The target is a bacterial DUF2442 domain-containing protein. The site of interest spans helix, strand and loop, and mixes acidic side chains with hydrophobic patches. The binder is an antibody Fv. Every structure and binding effect described here is computed, so however plausible it looks, it remains a prediction.

Target sequence: MILHVKEAKYLHDYVIWLCFNDGAEGEVNLSNELEGEIFSPLKDIQKFRSFKVDPILGTIVWENGADLAPEFLYENMKILA

Starting Fv: VH: QVQLVQSGAEVKKPGASVKVSCKAFGYTFTKDSIHWVRQAPGQGLEWVGWIFPKYGLTRYAQKFQGRVTMTRDTSISTAYMELSRLRSDDTAVYYCARRITLNRREFPSWGQGTMVTVSS VL: DIQMTQSPSSVSASVGDRVTIACQASQYIRHRLNWYQQRPGKAPQLLIYAADFLESGVPSRFSGSGSGTDFTLTINSLQPEDFATYYCQQSYGPDYTFGGGTKLEIK

Structure prediction before any mutation:
């Protein structure tokens, strides 16, 4: 089954709540992932908060073209349900 | 240094199958997907599909559904692409390429290519 | 599938020239557009990812721009090693597709 992010919400700091198409939900802390040319601008919290879920990519995306693999998010989130 | 090393050139007859290998070095093989891309002589690039080695999950371009099988052996960090019922228009160089999973970046690393020739 | 239309199909230019290559997607693809350089007999090499980010080790005379459906690769002050074929490629849809290529030849 190919994983898709169904829904995402900003919580606080660099933490995002995620819900996947298999019904799993949890929180991912991205504070240690904002490195390199495409991600380092997202250290600006206003830019970080601007992510959206793209239903075709099946993941969260930012205005500058940054996105994260659903598999990475799924494996690194703290599962709540 | 990331490196993808492919098996050598193949000559096949129509109707046969070919299996091309791609051995990965310099990164954790199971964490990044391997894509296959082909190029007929004098033509452009054509995406064939991908495999995610950790789980063996695959996706094939619609054109190749039913004729291509992608597999891997994680113990030797090697991906495989097998194409069956070969036709003369399958003559091409077949490349493997790495996609970085974290940021879905395609394709910073490519194999050297494997020439597959299909002729009577 | 998302079709990628690349233009021109070939261009002749001199060392020192500025060259612009266009790529148009058949539907909206955000910034999921990559550019590759391919020399004869060699594998493609990534130049630009996410429409306008330069891959490590690529000279700064290369730049990418655009989003959505219309994208551009620009090469400023062409060097002898830049004469090659260039491809755009989208990774927005579930099946990836390449443009038809642009062959850059010495005038």
């Amino acid at each position: 089954m190919i994983l898709h992010v169904k829904e995402a919400k900003y919580l606080h700091d660099y933490v995002i709540w995620l819900c996947f198409n298999d019904g799993a939900e949890g929180e991912v802390n991205l504070s240690n992932e904002l490195e390199g040319e495409i991600f380092s601008p997202l250290k600006d919290i206003q830019k970080f908060r601007s992510f959206k879920v793209d239903p075709i990519l099946g993941t969260i995306v930012w205005e500058n073209g940054a996105d994260l693999a659903p598999e990475f998010l799924y494996e690194n989130m703290k599962i709540l349900a | 240094q990331v490196q993808l090393v492919q098996s050598g050139a193949e000559v096949k007859k129509p109707g046969a199958s070919v299996k091309v290998s791609c051995k990965a070095f310099g990164y954790t093989f199971t964490k990044d997907s391997i894509h296959w891309v082909r190029q007929a002589p004098g033509q452009g690039l054509e995406w064939v599909g991908w495999i995610f080695p950790k789980y063996g999950l695959t996706r094939y371009a619609q054109k190749f559904q039913g004729r291509v099988t992608m597999t891997r052996d994680t113990s030797i960090s090697t991906a495989y692409m097998e194409l069956s019922r070969l036709r003369s228009d399958d003559t091409a160089v077949y490349y493997c390429a790495r996609r970085i999973t974290l940021n879905r970046r395609e394709f910073p690393s490519w194999g050297q290519g494997t020439m597959v020739t299909v002729s009577s | 599938d998302i079709q990628m239309t690349q233009s021109p199909s070939s261009v002749s230019a001199s060392v020192g020239d500025r060259v612009t290559i266009a790529c148009q997607a058949s539907q909206y693809i955000r910034h999921r557009l990559n550019w590759y350089q391919q020399r004869p007999g060699k594998a493609p090499q990534l130049l630009i990812y996410a429409a306008d980010f330069l891959e490590s080790g690529v000279p700064s005379r290369f730049s990418g721009s655009g989003s959505g459906t219309d994208f551009t690769l620009t090469i400023n002050s062409l060097q002898p090693e830049d004469f090659a074929t260039y491809y755009c490629q989208q990774s927005y849809g579930p099946d990836y597709t390449f443009g038809g290529g642009t062959k850059l030849e010495i005038k």

Antibody residues are labelled heavy or light and numbered sequentially along each chain. At the start, the heavy CDR loops meet target F39, L68, A69, F72 and E75, while the light loops meet target E37, I38, D54, I56, L57, G65 and D67. Each round makes one substitution in the incumbent, the best design so far.

## Round 1: light R32T

Light R32, in CDR-L1, lies against target L57 and forms a salt bridge with target D67. Replacing it with threonine is expected to reduce affinity sharply, and the starting design stays. The variant cannot be placed reliably on the target. Threonine is short and neutral, so it probably cannot replace arginine as a partner for the aspartate.

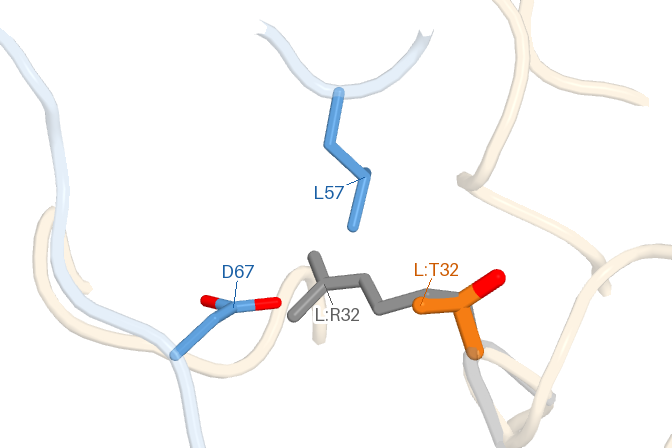
Light R32T overlaid on the incumbent's pose, with the old side chain gray, the new one orange, and target L57 and D67 blue. Throughout, dashed lines are the polar contacts of just the one model drawn; a bond that most other predictions lack is treated as absent in the text.

## Round 2: light Y92F

In CDR-L3, light Y92 hydrogen-bonds to target D54 and rests against D54, I56 and L57. Phenylalanine keeps the ring and removes only the hydroxyl. The result is a large predicted loss, with no dependable binding geometry. So small a chemical difference points to the hydrogen bond as an important part of what tyrosine supplies.

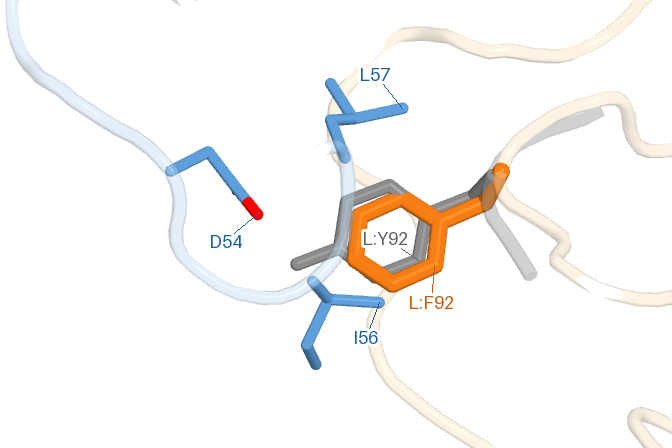
Light Y92F superimposed on the incumbent's pose, beside target D54, I56 and L57.

## Round 3: heavy T101F

Heavy T101, a small CDR-H3 residue touching target A69, becomes phenylalanine. Predicted affinity is higher, and the variant becomes the incumbent.

The ring trades the A69 contact for packing against target E71, F72 and E75. Nearby, heavy L102 gains target F39, and heavy R104 exchanges target L68 for P70. The likely benefit is broader coverage of the target helix, where even glutamates offer nonpolar methylene groups for a ring to lie on.

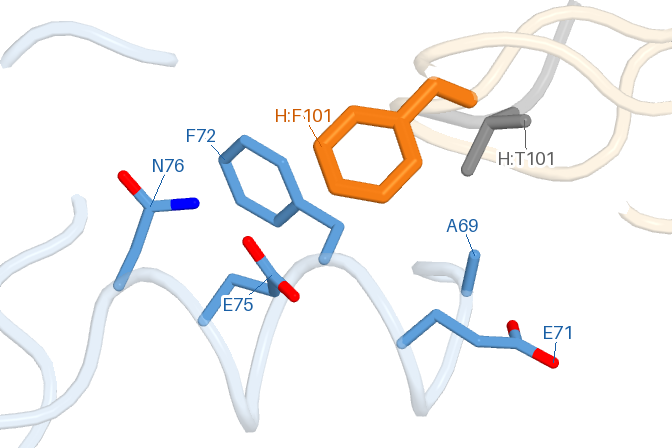
Heavy T101F with target A69, E71, F72, E75 and N76.

## Round 4: heavy L102F

Next along CDR-H3, heavy L102 sits among target F39, L68 and F72, and its backbone hydrogen-bonds to that of target A69. With phenylalanine here, predicted affinity is essentially unchanged, so leucine stays. The ring keeps those interactions and also reaches target E33. The position apparently has room for a larger side chain, but extra hydrophobic bulk earns little.

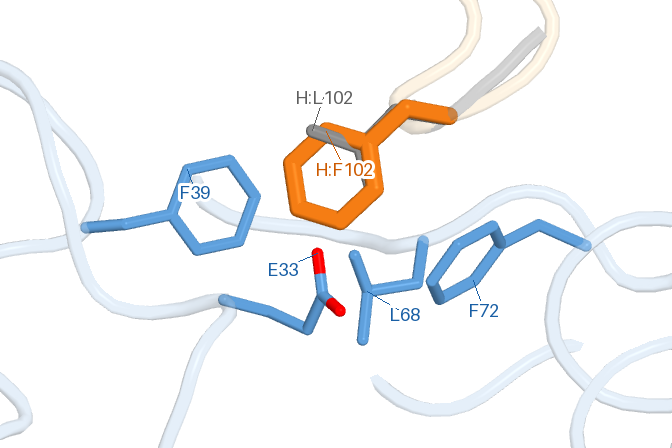
Heavy L102F among target E33, F39, L68 and F72.

## Round 5: light S91R

Light S91, in CDR-L3, only grazes target L57. Substituting arginine is predicted to destabilize the complex severely. No trustworthy pose emerges, and the serine's slight contact does not explain the loss. One possibility is that arginine crowds its neighbours, outweighing any attraction to the acidic surface.

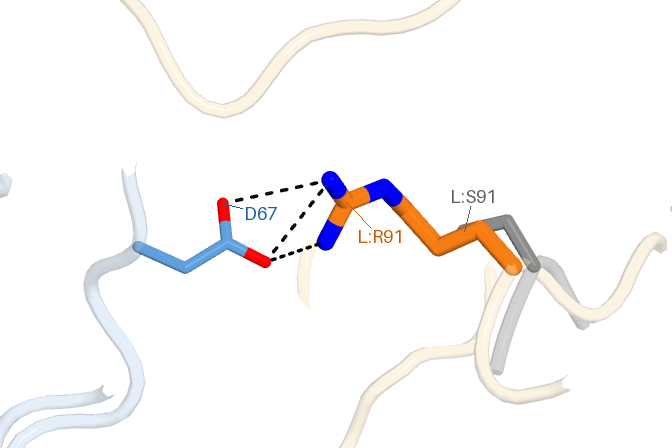
Light S91R shown with target D67.

## Round 6: light F53M

The ring of light F53, in CDR-L2, leans on target loop residues E37 and I38. The methionine variant scores far below the incumbent, and its position on the target is uncertain. Methionine is also hydrophobic, but its flexible chain may be a poor stand-in for a flat, rigid ring.

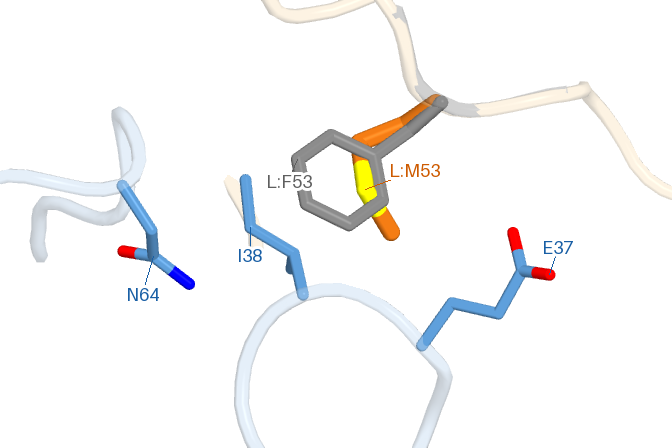
Light F53M laid over the incumbent's pose, near target E37, I38 and N64.

## Round 7: heavy R104L

Heavy R104, in CDR-H3, donates a hydrogen bond to the backbone of target L57 and contacts target A69 and P70. Changing it to leucine brings a large predicted loss.

Leucine settles against target D67 and L68 instead. Heavy F101 leaves target F72 and E75 and picks up A69, and heavy R99 loses its salt bridge to target E71. New contacts, from heavy K54 to target E75 and from light R30 to the backbone of target W62, do not compensate. Arginine's hydrogen bond may help hold the whole loop in register.

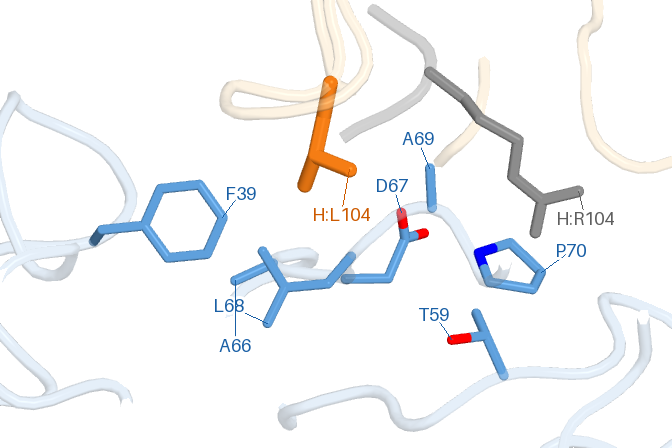
Heavy R104L with target F39, T59 and the stretch from A66 to P70.

## Round 8: light R30S

Serine replaces light R30, a CDR-L1 residue that lies along target D54 and V61 and pairs its charge with D54. Predicted affinity is much lower, and the bound arrangement is unresolved. Serine has neither the charge nor the length of arginine, so both the salt bridge and the packing are probably forfeited.

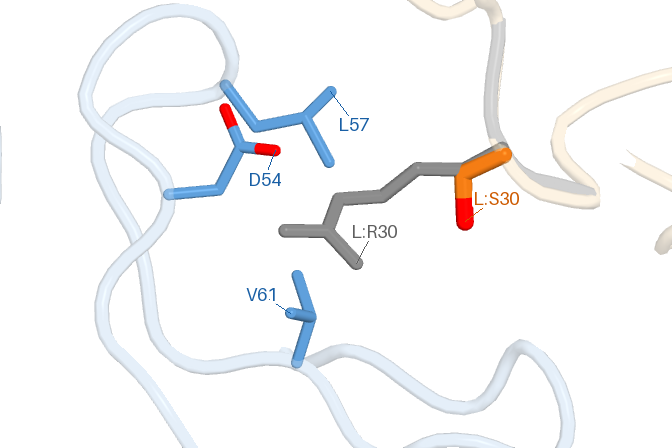
Light R30S overlaid on the incumbent's pose, with target D54, L57 and V61.

## Round 9: heavy R99Y

Near the base of CDR-H3, heavy R99 forms a salt bridge with target E71 in the incumbent. Tyrosine at this position is expected to reduce affinity greatly. Without a reliable structure the cause stays open: the missing positive charge could matter, or the bulky ring could distort the loop.

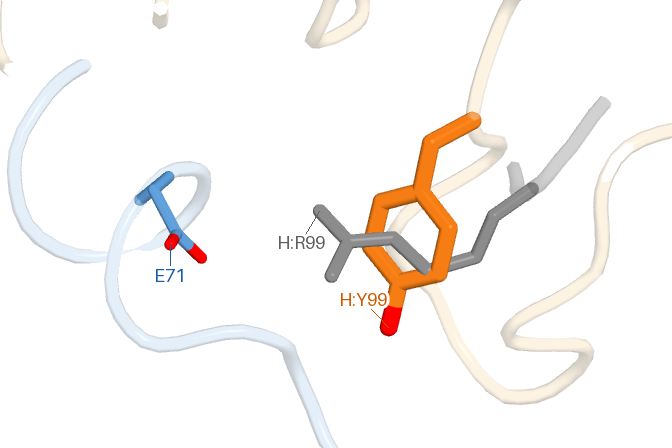
Heavy R99Y and target E71.

## Round 10: light Y92G

Glycine removes the entire side chain of light Y92, which hydrogen-bonds to target D54 and covers target I56 and L57. This variant scores far below the incumbent and finds no convincing pose. Beyond removing the hydroxyl and the ring, glycine may also loosen the CDR-L3 backbone.

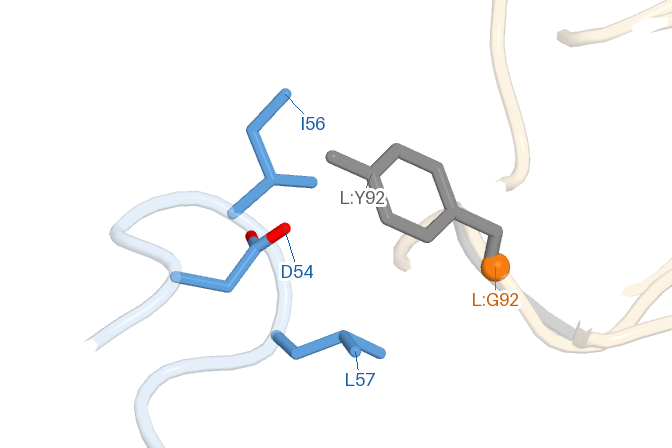
Light Y92G placed on the incumbent's pose, next to target D54, I56 and L57.

## Round 11: light H31N

Light H31, between the CDR-L1 arginines, nestles against target N64 and G65. Exchanging it for asparagine is predicted to destabilize the complex markedly, and the new contacts cannot be assigned with confidence. Asparagine can mimic some of histidine's hydrogen bonding, so the loss suggests that the ring's shape matters against this loop.

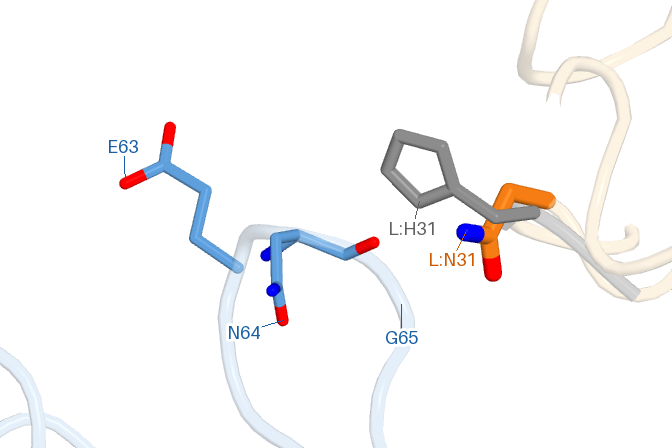
Light H31N beside target E63, N64 and G65.

## Round 12: light F53I

Light F53, the partner of target E37 and I38, now becomes isoleucine. A large predicted loss follows, with no well-defined complex. Since a branched aliphatic residue fares poorly just as methionine does, hydrophobicity alone seems insufficient, and the aromatic face is the likelier requirement.

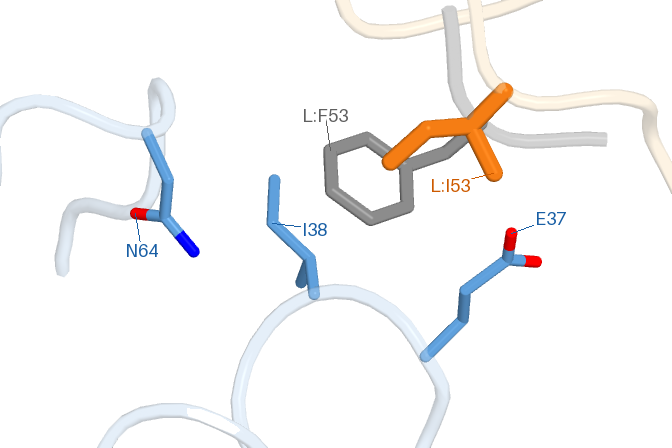
Light F53I with target E37, I38 and N64.

## Round 13: heavy F101Y

Tyrosine adds a hydroxyl to heavy F101, whose ring lies across target E71, F72 and E75. Predicted affinity is lower, and phenylalanine is retained.

The tyrosine still touches target E71 and F72, but hydrogen-bonds to E75 instead of packing against it. Heavy R104 gains a salt bridge to target D67, while heavy R99 loses its bridge to target E71. Polar groups must shed water to pair up, and the new hydrogen bond may not repay that cost and the lost packing.

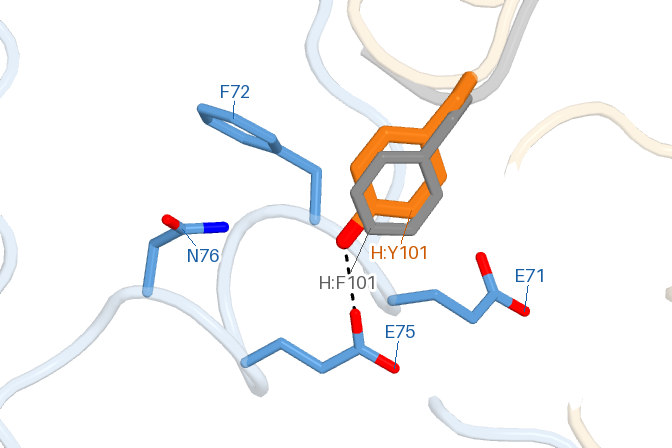
Heavy F101Y alongside target E71, F72, E75 and N76.

## Round 14: light Y92N

Asparagine puts a small polar amide in place of light Y92, which meets target D54, I56 and L57. The substitution is expected to reduce affinity steeply, and it leaves the pose in doubt. Asparagine can donate a hydrogen bond, but it is probably too short to do so where the tyrosine hydroxyl does, and it offers little nonpolar surface.

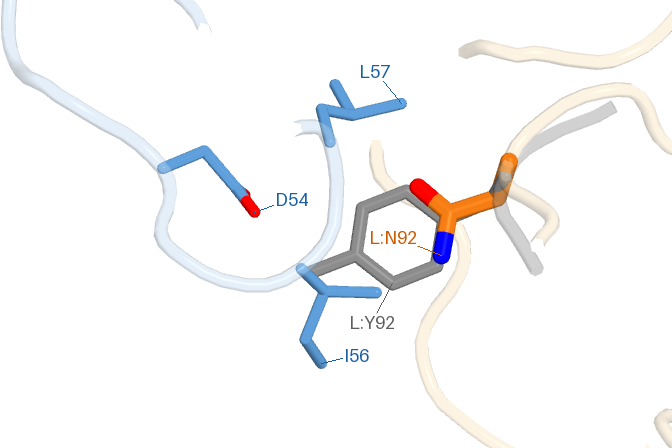
Light Y92N superimposed on the incumbent's pose, with target D54, I56 and L57.

## Round 15: heavy L102K

Lysine replaces heavy L102, which contacts target F39, L68 and F72 and shares a backbone hydrogen bond with target A69. The predicted gain is large, and this variant, still carrying heavy T101F, takes over as the incumbent.

Lysine preserves those interactions and extends to target E33, adding packing, a salt bridge and a hydrogen bond to its backbone. Elsewhere, heavy R104 gains a salt bridge to target D67 and leaves P70, and heavy R99 loses its bridge to target E71. Lysine's methylenes probably stand in for leucine while its amine engages the glutamate. Phenylalanine also reaches target E33, without benefit, which suggests that the polar interactions make the difference.

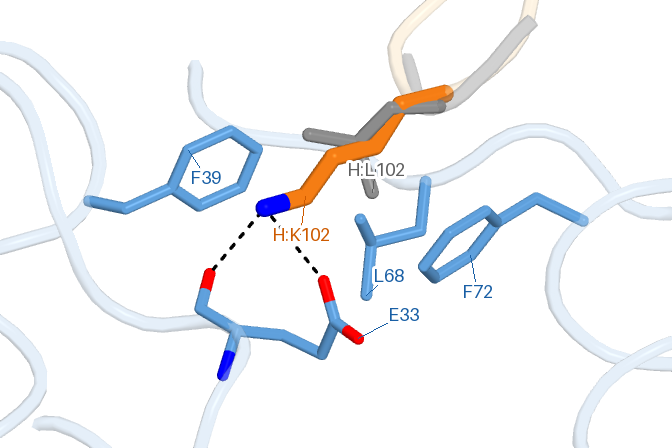
Heavy L102K among target E33, F39, L68 and F72.

## Round 16: heavy F101P

Proline takes the place of heavy F101, which still covers target E71, F72 and E75. The variant scores far below the incumbent.

Proline touches only target E71. Heavy K102 loses its backbone hydrogen bond to target A69, and light R30 its packing against target D54 and V61. Heavy K54 gains packing with target E75, heavy L57 meets target L3, and heavy R99 regains target E71, but these do not offset the loss. Proline likely both uncovers the helix and constrains the loop's backbone unfavorably.

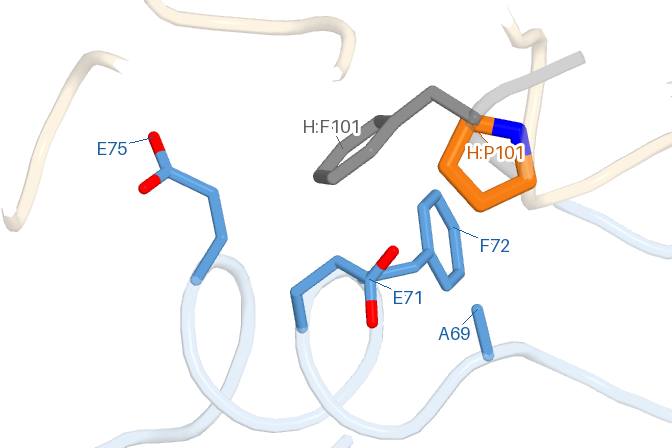
Heavy F101P with target A69, E71, F72 and E75.

## The resulting design

The best design carries heavy T101F and heavy L102K, and its predicted affinity is far higher than that of the start.

Final Fv: VH: QVQLVQSGAEVKKPGASVKVSCKAFGYTFTKDSIHWVRQAPGQGLEWVGWIFPKYGLTRYAQKFQGRVTMTRDTSISTAYMELSRLRSDDTAVYYCARRIFKNRREFPSWGQGTMVTVSS VL: DIQMTQSPSSVSASVGDRVTIACQASQYIRHRLNWYQQRPGKAPQLLIYAADFLESGVPSRFSGSGSGTDFTLTINSLQPEDFATYYCQQSYGPDYTFGGGTKLEIK

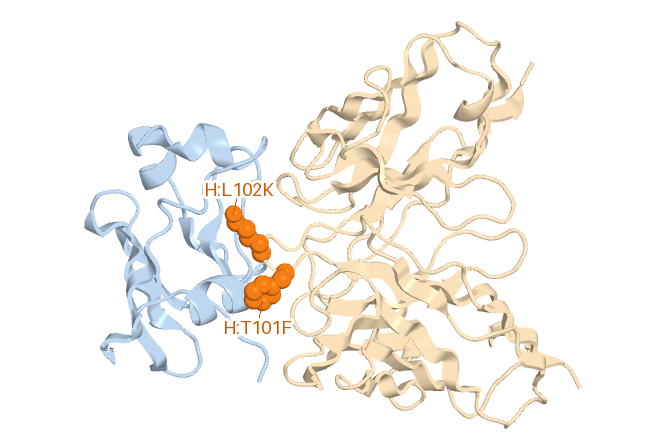
The whole final complex, with the target pale blue, the binder pale orange, and the side chains that differ from the start as orange spheres.

## What the target wants

The predictions favor positive charges placed within reach of the target's acidic residues, with rings covering the surfaces between them. In CDR-H3, that means phenylalanine at heavy 101 against the helix, and lysine at heavy 102, long enough to cross a hydrophobic patch to target E33. Arginine is favored at heavy 104, where it meets target D67 and the L57 backbone. It is also preferred to tyrosine at heavy 99, although the best design lacks that residue's salt bridge. Heavy K31 and K54 pair with target E75 in the final model, but neither is varied.

On the light chain, the predictions favor arginines at 30 and 32 for target D54 and D67, histidine at 31 against target N64 and G65, and phenylalanine at 53 against target E37 and I38. Light 92 does best as tyrosine, which combines packing with a hydrogen bond to target D54.

They argue against shortening these arginines, replacing these rings with smaller or aliphatic groups, putting proline or tyrosine at heavy 101, and introducing arginine at light 91. Added positive charge appears to help where the side chain fits, preserves the existing packing and ends beside an acidic partner.